Substitutions in an antibody Fv against a cyanobacterial DUF6888 protein

The target is a DUF6888 domain-containing protein from Cyanophyceae: MQVDVCYARVNKISGSIDLPKQEQSDTAIFLCQLLSNLAQPINVFRYAQKLKTLYIQAGVADRIAIVIDENGDWNFVL

The starting binder is an antibody Fv: VH: EVQLVESGGGLVQPGGSLRLSCAASGLTSSFSAMSWVRQAPGKGLEWVSVFLTGSGTNNADSVKGRFTISRDNSKNTLYLQMNSLRAEDTAVYYCARLPWDDDPDVWGQGTTVTVSS VL: DIQMTQSPSSLSASVGDRVTITCRASQSLRYPLNWYQQKPGKAPKLLIYANDRLESGVPSRFSGSGSGTDFTLTISSLQPEDFAIYYCQEFDISSLPWTFGPGTKVDIK

This is the structural model for those sequences.
């Protein structure tokens, strides 16, 4: 069930034309490794083009929501 | 095409309550972020509340504790429960999708709330 | 909290004029700035996102520029339908409140 959801989300990302900056990608790798080490599922991983922001929802019931700005600095979403 | 239609505005006395509804059609993204923005007569725009799928809700300080945003996915409807209304809450209330992804910007037509004796 | 200011508060210009509206944030923005247009009795409409990107369907006479604390909306050749109020808006998704500028009213002479 969780594997099918992750696979479907990756397959639905077709059509995105902008990519994150290197700093954003580096922070994303760091955060995803941290979430993996804490056994937290990553439920949404999207580049929000209009915000130039990487967005990560993670954890059971999506209790973890993180944004990564263009400088690679990350914060929790309120 | 996404459309947002607000309803539930009206005249209410100070201390009263109203529930605004925003009916959405054509929404396709499950992680969309929806919000309420208000505009007092002759004034600028003010963010009031936001609903982020999975993260819960956030409210502006001016309405914190009094307004509650919620969403019913089965009805594709966003709600704003407004309690303990004050005269300064008088405004046109818009439902809007946050400019997040590459989909077009979407706002409703607005619904008017008037708080007066 | 981030305060946003706009200059001028209002202006009058002739059809065909180049119009420049500025927006200043009280601190450097971590997230891109948006510009909205609002005509009387209507909902706001997004013109510019991510500082300088045109929203779909917006005429190319509109452009945005700037970063950090200083941002500019330019209308290269003002048209009669551009009579409106223009708002800049910061959108720090990690911190409320999200602030609109006070608006700039553009009147056609």

Every structure here is computed, and every statement about binding is inferred from those models, never measured. Binder residues are marked HC (heavy chain) or LC (light chain), and unmarked residues belong to the target. Numbering is sequential along each chain.

The site spans several strands and their adjoining loops. It offers nonpolar surface at L51, Y55, V67, V77 and L78, with charged residues such as R46, K50, D62 and D69 nearby. The starting Fv is our first incumbent, the best design so far, and each variant is built on the incumbent and judged against it.

What happens with G to V at HC position 56 and I to A at LC position 93? Predicted binding is improved. In CDR-H2, valine grazes A65, V77 and L78, where glycine had no lasting contact. In CDR-L3, alanine keeps V67 but gives up V77, which LC L96 now meets, while LC S94 trades N75 for a backbone hydrogen bond with L78. The smaller residue may let this loop settle differently. Both substitutions are carried forward.

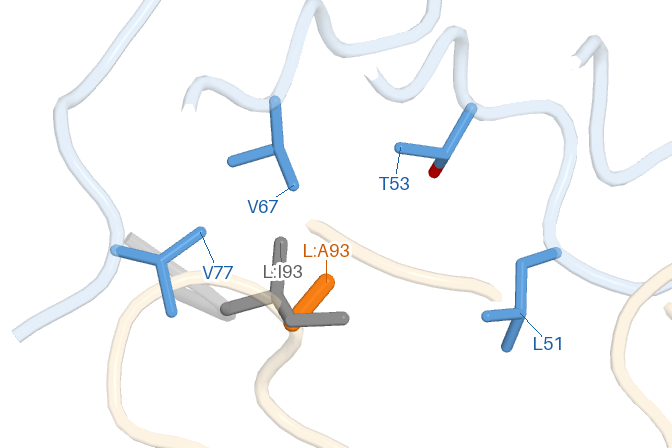
I to A at LC position 93 near L51, T53, V67 and V77, with the old side chain gray, the new orange and target residues blue. Throughout, dashed lines are the polar contacts of just the one model drawn; the description keeps to bonds found in a majority of the models.

How about F to G at HC position 31 with P to E at HC position 104? The pair is predicted to impair binding and is dropped. The CDR-H1 phenylalanine lay against V44 and R46, whereas glycine only brushes R46. The CDR-H3 glutamate adds faint contact with K50. Lost packing may matter in this setting, but the effects cannot be separated.

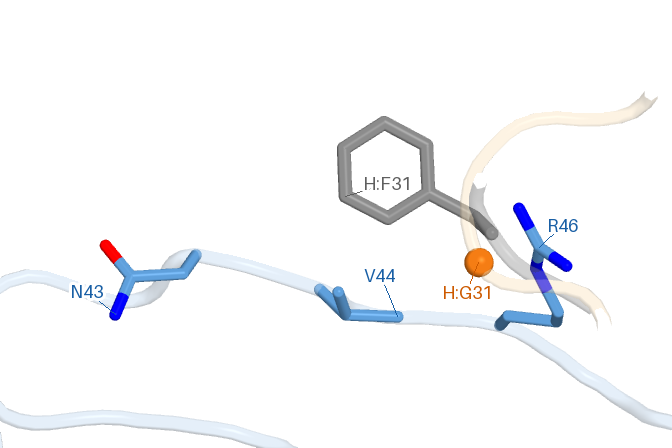
F to G at HC position 31, near N43, V44 and R46.

What follows from T to L at HC position 57, D to Y at HC position 101 and R to Y at LC position 30? Predicted binding is greatly reduced, so the incumbent stays. The CDR-H2 threonine only grazed L78, but the CDR-H3 aspartate formed a salt bridge with R46, as did the CDR-L1 arginine with D69. Neutral tyrosine cannot replace either charge, a plausible cause, although the variant cannot be placed reliably enough to read its contacts.

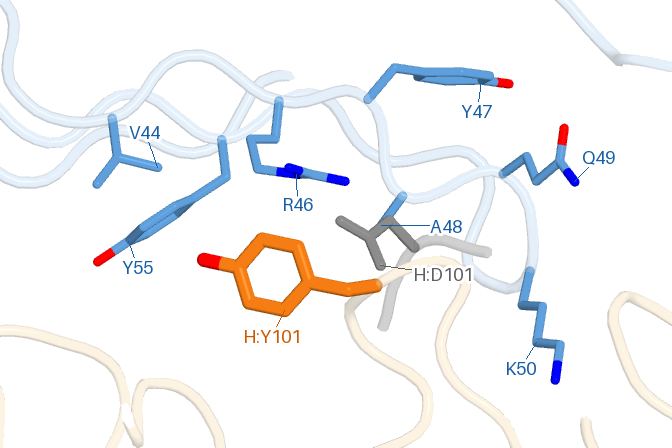
D to Y at HC position 101, near R46, A48, K50 and Y55.

Suppose we combine F to E at HC position 31, T to A at HC position 53 and L to I at LC position 96? Predicted binding is reduced, and none is kept. Glutamate loses the ring's packing and scarcely reaches R46, despite its opposite charge. Alanine in CDR-H2 keeps the backbone hydrogen bond to Q57 but lacks the hydroxyl that also bonded there. The CDR-L3 isoleucine exchanges V77 packing for a backbone bond with L78.

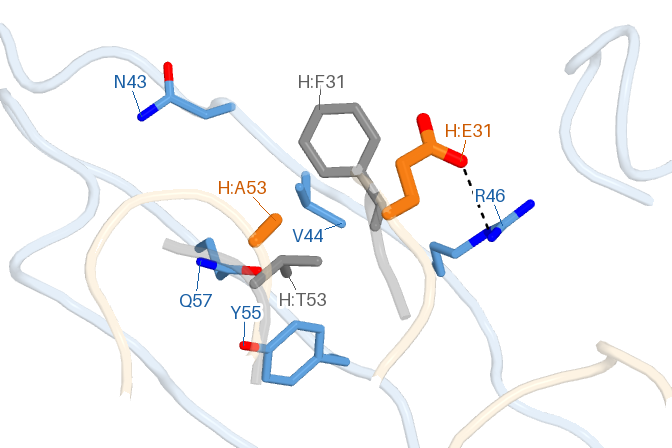
F to E at HC position 31 and T to A at HC position 53, near V44, R46, Y55 and Q57.

What would you expect from S to Y at HC position 30, with P to E at both HC position 104 and LC position 97? Together they are predicted to improve binding, giving a new incumbent. The contacts do not explain why. Neither the CDR-H1 nor the CDR-L3 position engages the target steadily, before or after, and HC E104 merely skims K50. Elsewhere, LC R30 and LC S94 gain N75, while HC W100 loses A48 and its backbone bond with K50.

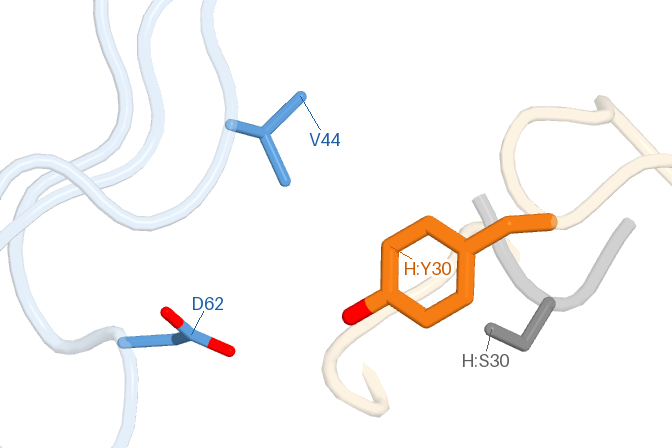
S to Y at HC position 30, near V44 and D62.

And F to G at HC position 31, now with W to Y at LC position 98? Predicted binding is improved, and both are kept. Glycine surrenders packing against V44, R46 and Y55, but neighbouring HC Y30 gains hydrogen bonds to R46 and D62, and HC L52 meets Y55. Neither aromatic at the CDR-L3 position makes lasting contact. Removing the phenylalanine may pay only once tyrosine is next door, which would reconcile this with the earlier glycine variant.

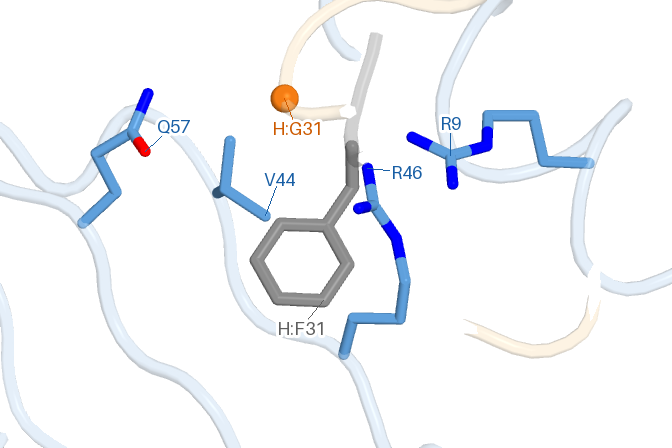
F to G at HC position 31, with the old binder laid onto the new pose, near R9, V44, R46 and Q57.

Where do L to I at LC position 29 and S to A at LC position 95 take us? They are predicted to impair binding and are set aside. The CDR-L1 position has no stable target contact either way, and the CDR-L3 position just grazes L78 in both forms. The contacts offer no explanation.

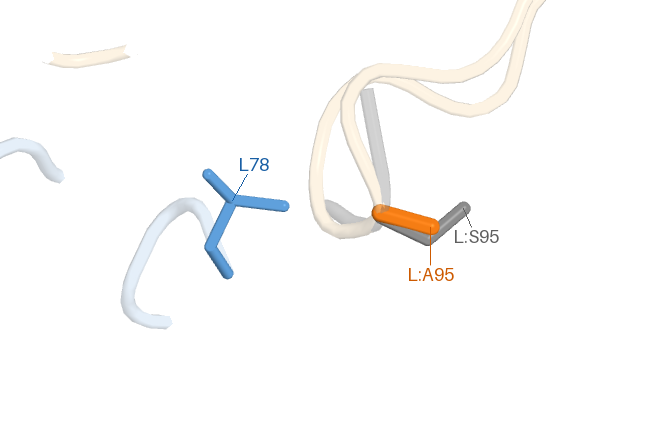
S to A at LC position 95, near L78.

What if S to A at LC position 95 comes with Y to W at LC position 31? Predicted binding is improved, and this variant becomes the incumbent. The CDR-L1 tyrosine rested against target T53 and D69. Tryptophan, whose ring carries an NH donor, keeps D69 and hydrogen-bonds to target T53. HC T53 and LC R30 gain bonds to the backbones of D62 and D73 respectively, and HC W100 reaches V77. Alanine still only grazes L78, so tryptophan seems the likelier contributor, though it is not tested alone.

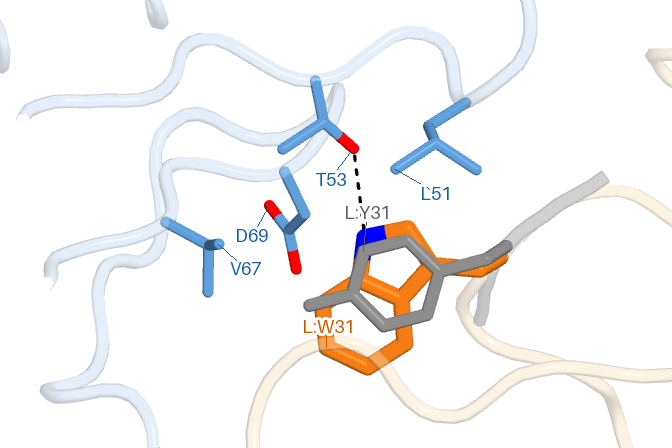
Y to W at LC position 31, near target L51, T53, V67 and D69.

How do E to K at HC position 104 and S to T at LC position 94 fare? Predicted binding is reduced, and the incumbent stands. Threonine preserves serine's CDR-L3 contacts with N75 and L78. Lysine skims K50 as glutamate did, but now with like charge, which may be unfavourable. HC T53 also loses its hold on D62.

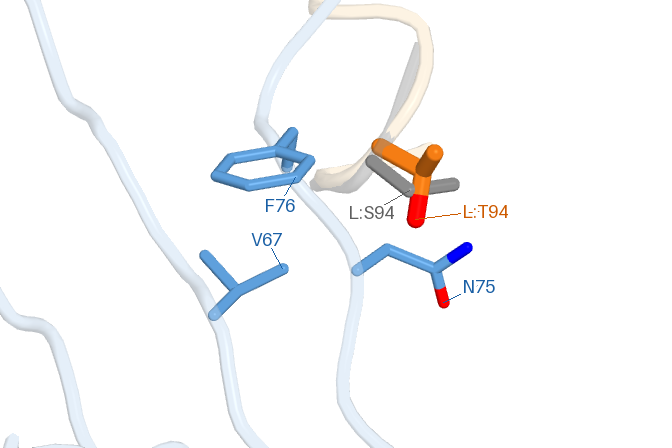
S to T at LC position 94, near V67, N75 and F76.

Within CDR-H3, what comes of W to I at HC position 100 and D to Y at HC position 101? The pair is predicted to impair binding severely and is discarded. Tryptophan spanned Y55, V67 and V77, while the smaller isoleucine only brushes A48 and L51. Tyrosine finds Y55 but forfeits the salt bridge to R46. Both the lost nonpolar cover and the lost charge could contribute.

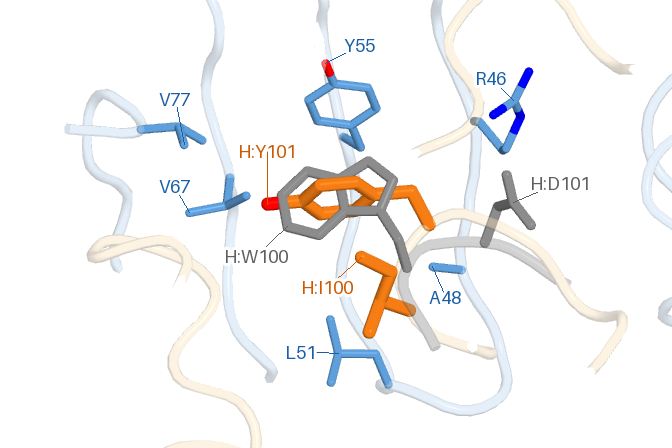
W to I at HC position 100 and D to Y at HC position 101, near R46, Y55, V67 and V77.

What about D to S at HC position 103 with F to K at LC position 91? Predicted binding is sharply reduced, so neither stays. Yet the CDR-H3 backbone still bonds to K50, and the CDR-L3 lysine lies against L51 as phenylalanine did. HC T53 does lose its bond to D62. Placing a positive charge beside leucine while removing a negative one near K50 may be costly even when contacts persist.

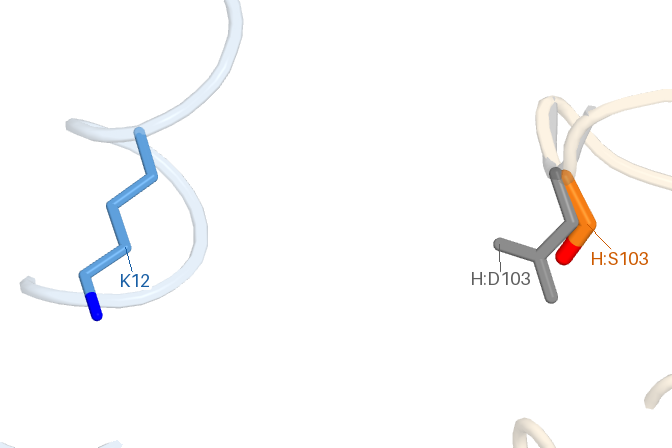
D to S at HC position 103, shown with K12.

Take V to F at HC position 56, W to F at HC position 100 and A to S at LC position 93: which way does it go? Predicted binding is much reduced, leaving the incumbent in place. HC F56 keeps V77 and reaches R63, I64 and A65, but leaves L78. HC F100 holds Y55 without V67 or V77, and serine brings a hydroxyl to nonpolar V67. New packing apparently fails to compensate for poorer cover of this patch.

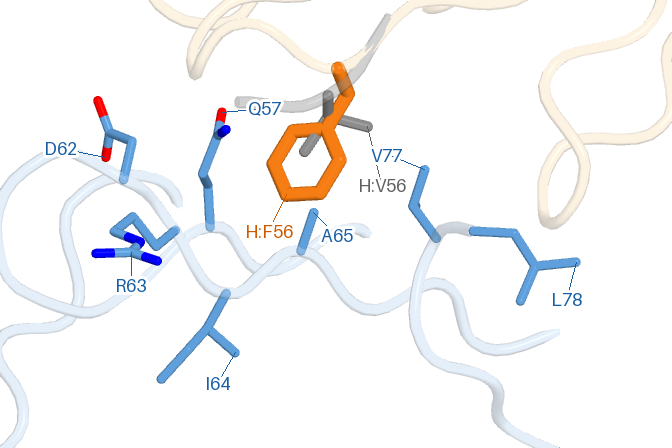
V to F at HC position 56, near R63, I64, A65, V77 and L78.

What do Y to N at HC position 30 and W to Y at LC position 31 do? They are predicted to impair binding greatly and are not adopted. Asparagine retains the backbone bond to R46 but loses V44 and D62. The restored LC tyrosine touches target T53 and D69 without tryptophan's hydrogen bond. The reach of the larger side chain may matter at either position.

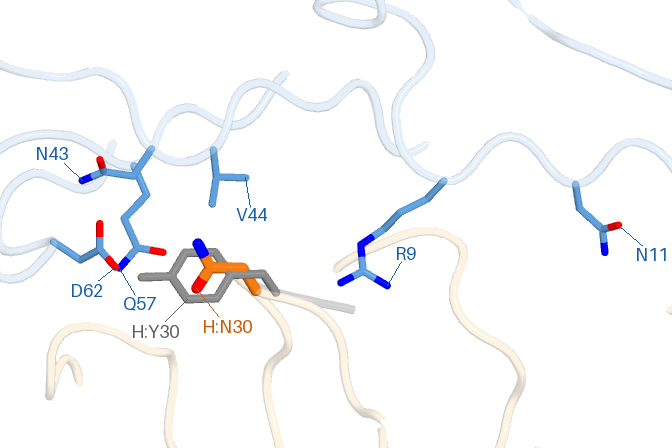
Y to N at HC position 30, near V44, Q57 and D62.

How would you call G to V at HC position 31 with A to G at LC position 93? Predicted binding is strongly reduced, and both are dropped. Valine gains packing against V44 and Y55, but HC Y30 loses its R46 bond and D62 packing, suggesting that the neighbours compete for room. In the light chain, glycine lacks the methyl group that rested on V67.

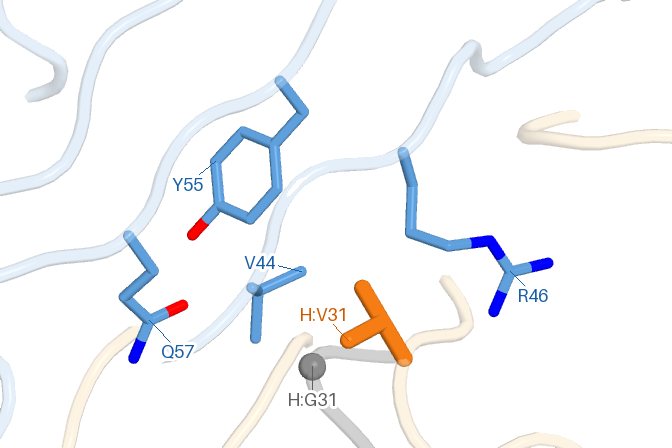
G to V at HC position 31, near V44, R46, Y55 and Q57.

What results from Y to G at HC position 30 and P to Q at LC position 32? Predicted binding is reduced by a wide margin, so the incumbent remains. Glycine gives up tyrosine's packing and hydrogen bonds, leaving only a glancing contact with R46. The CDR-L1 glutamine keeps L51 and bonds to its backbone but loses K52, which now lies close to the like-charged LC R53. Either substitution could be responsible.

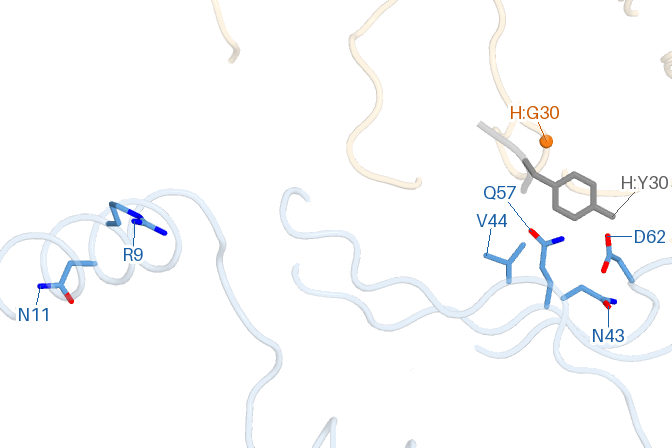
Y to G at HC position 30, near V44, Q57 and D62.

What of S to R at HC position 32, R to N at LC position 53 and S to I at LC position 94? Predicted binding is essentially unchanged, and the incumbent is retained. The CDR-H1 arginine puts like charge near R46, which serine only brushed, and the CDR-L2 asparagine loses the salt bridge to D18. Isoleucine preserves the N75 and L78 contacts. HC W100 shifts from V67 and V77 to A48, while new packing of HC L52 against V77 and HC P99 against K50 may offset the costs.

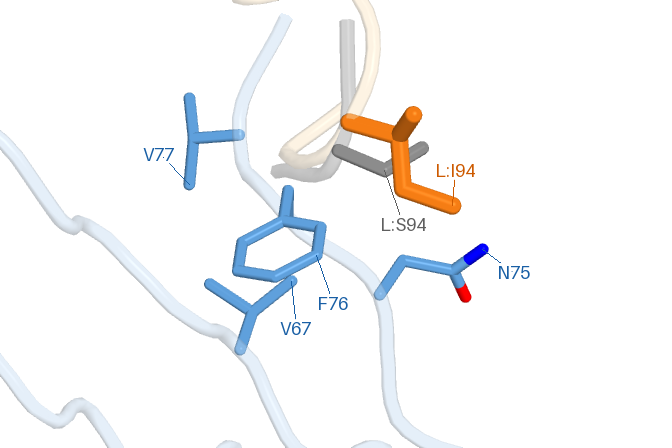
S to I at LC position 94, near V67, N75, F76 and V77.

What happens with S to V at HC position 55, D to G at HC position 102 and A to N at LC position 93? The set is predicted to impair binding heavily and is rejected. The CDR-H2 valine loosens serine's contact with R63. In CDR-H3, glycine loses aspartate's packing and its hydrogen bonds to the Q49 and K50 backbone. Asparagine bonds to target T53 but leaves V67, as does HC W100. Any of these losses might contribute.

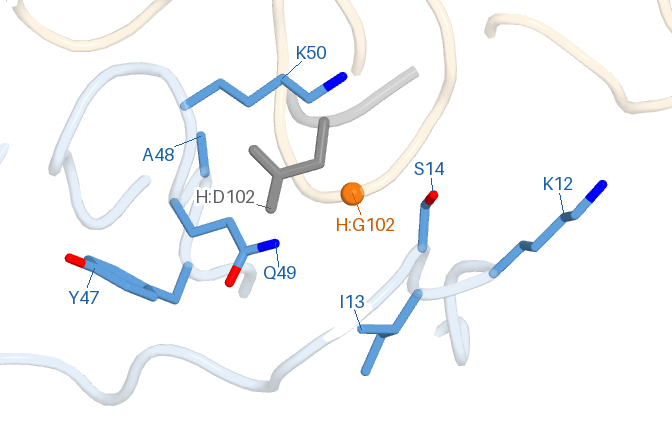
D to G at HC position 102, near S14, A48, Q49 and K50.

The best design overall is the incumbent that brought in LC W31: VH: EVQLVESGGGLVQPGGSLRLSCAASGLTSYGSAMSWVRQAPGKGLEWVSVFLTGSVTNNADSVKGRFTISRDNSKNTLYLQMNSLRAEDTAVYYCARLPWDDDEDVWGQGTTVTVSS VL: DIQMTQSPSSLSASVGDRVTITCRASQSLRWPLNWYQQKPGKAPKLLIYANDRLESGVPSRFSGSGSGTDFTLTISSLQPEDFAIYYCQEFDASALEYTFGPGTKVDIK

Its predicted binding is greatly improved over the start, and its interface is modelled with confidence. It carries HC Y30, HC G31, HC V56 and HC E104, together with LC W31, LC A93, LC A95, LC E97 and LC Y98.

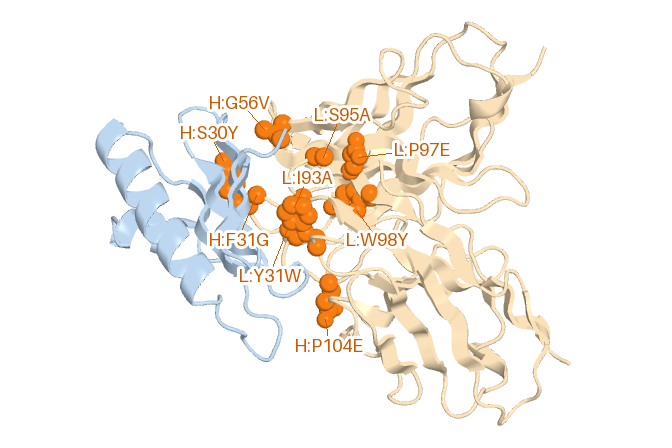
The final complex, with the target pale blue, the binder pale orange and side chains that differ from the start as orange spheres.

So what does this target want? Because the substitutions come in groups, each preference is an inference. The predictions favor nonpolar cover of Y55, V67, V77 and L78, supplied by a broad tryptophan at HC position 100, a compact valine at HC position 56, a small alanine at LC position 93 and LC L96. Nearby, LC F91 and LC P32 cover L51. They also favor aromatics that both pack and hydrogen-bond: LC W31 at target T53 and D69, and HC Y30 at V44 and D62, with glycine beside it to leave room.

Around that packing, the models favor aspartates at HC positions 101 to 103, facing R46 and the Q49 to K50 loop, and arginine at LC position 30, facing D69. The salt bridge to D18 appears more negotiable. The predictions argue against shrinking the key aromatics, crowding HC Y30, stripping acidic residues from CDR-H3, or putting polar side chains at LC positions 91 and 93, against L51 and V67.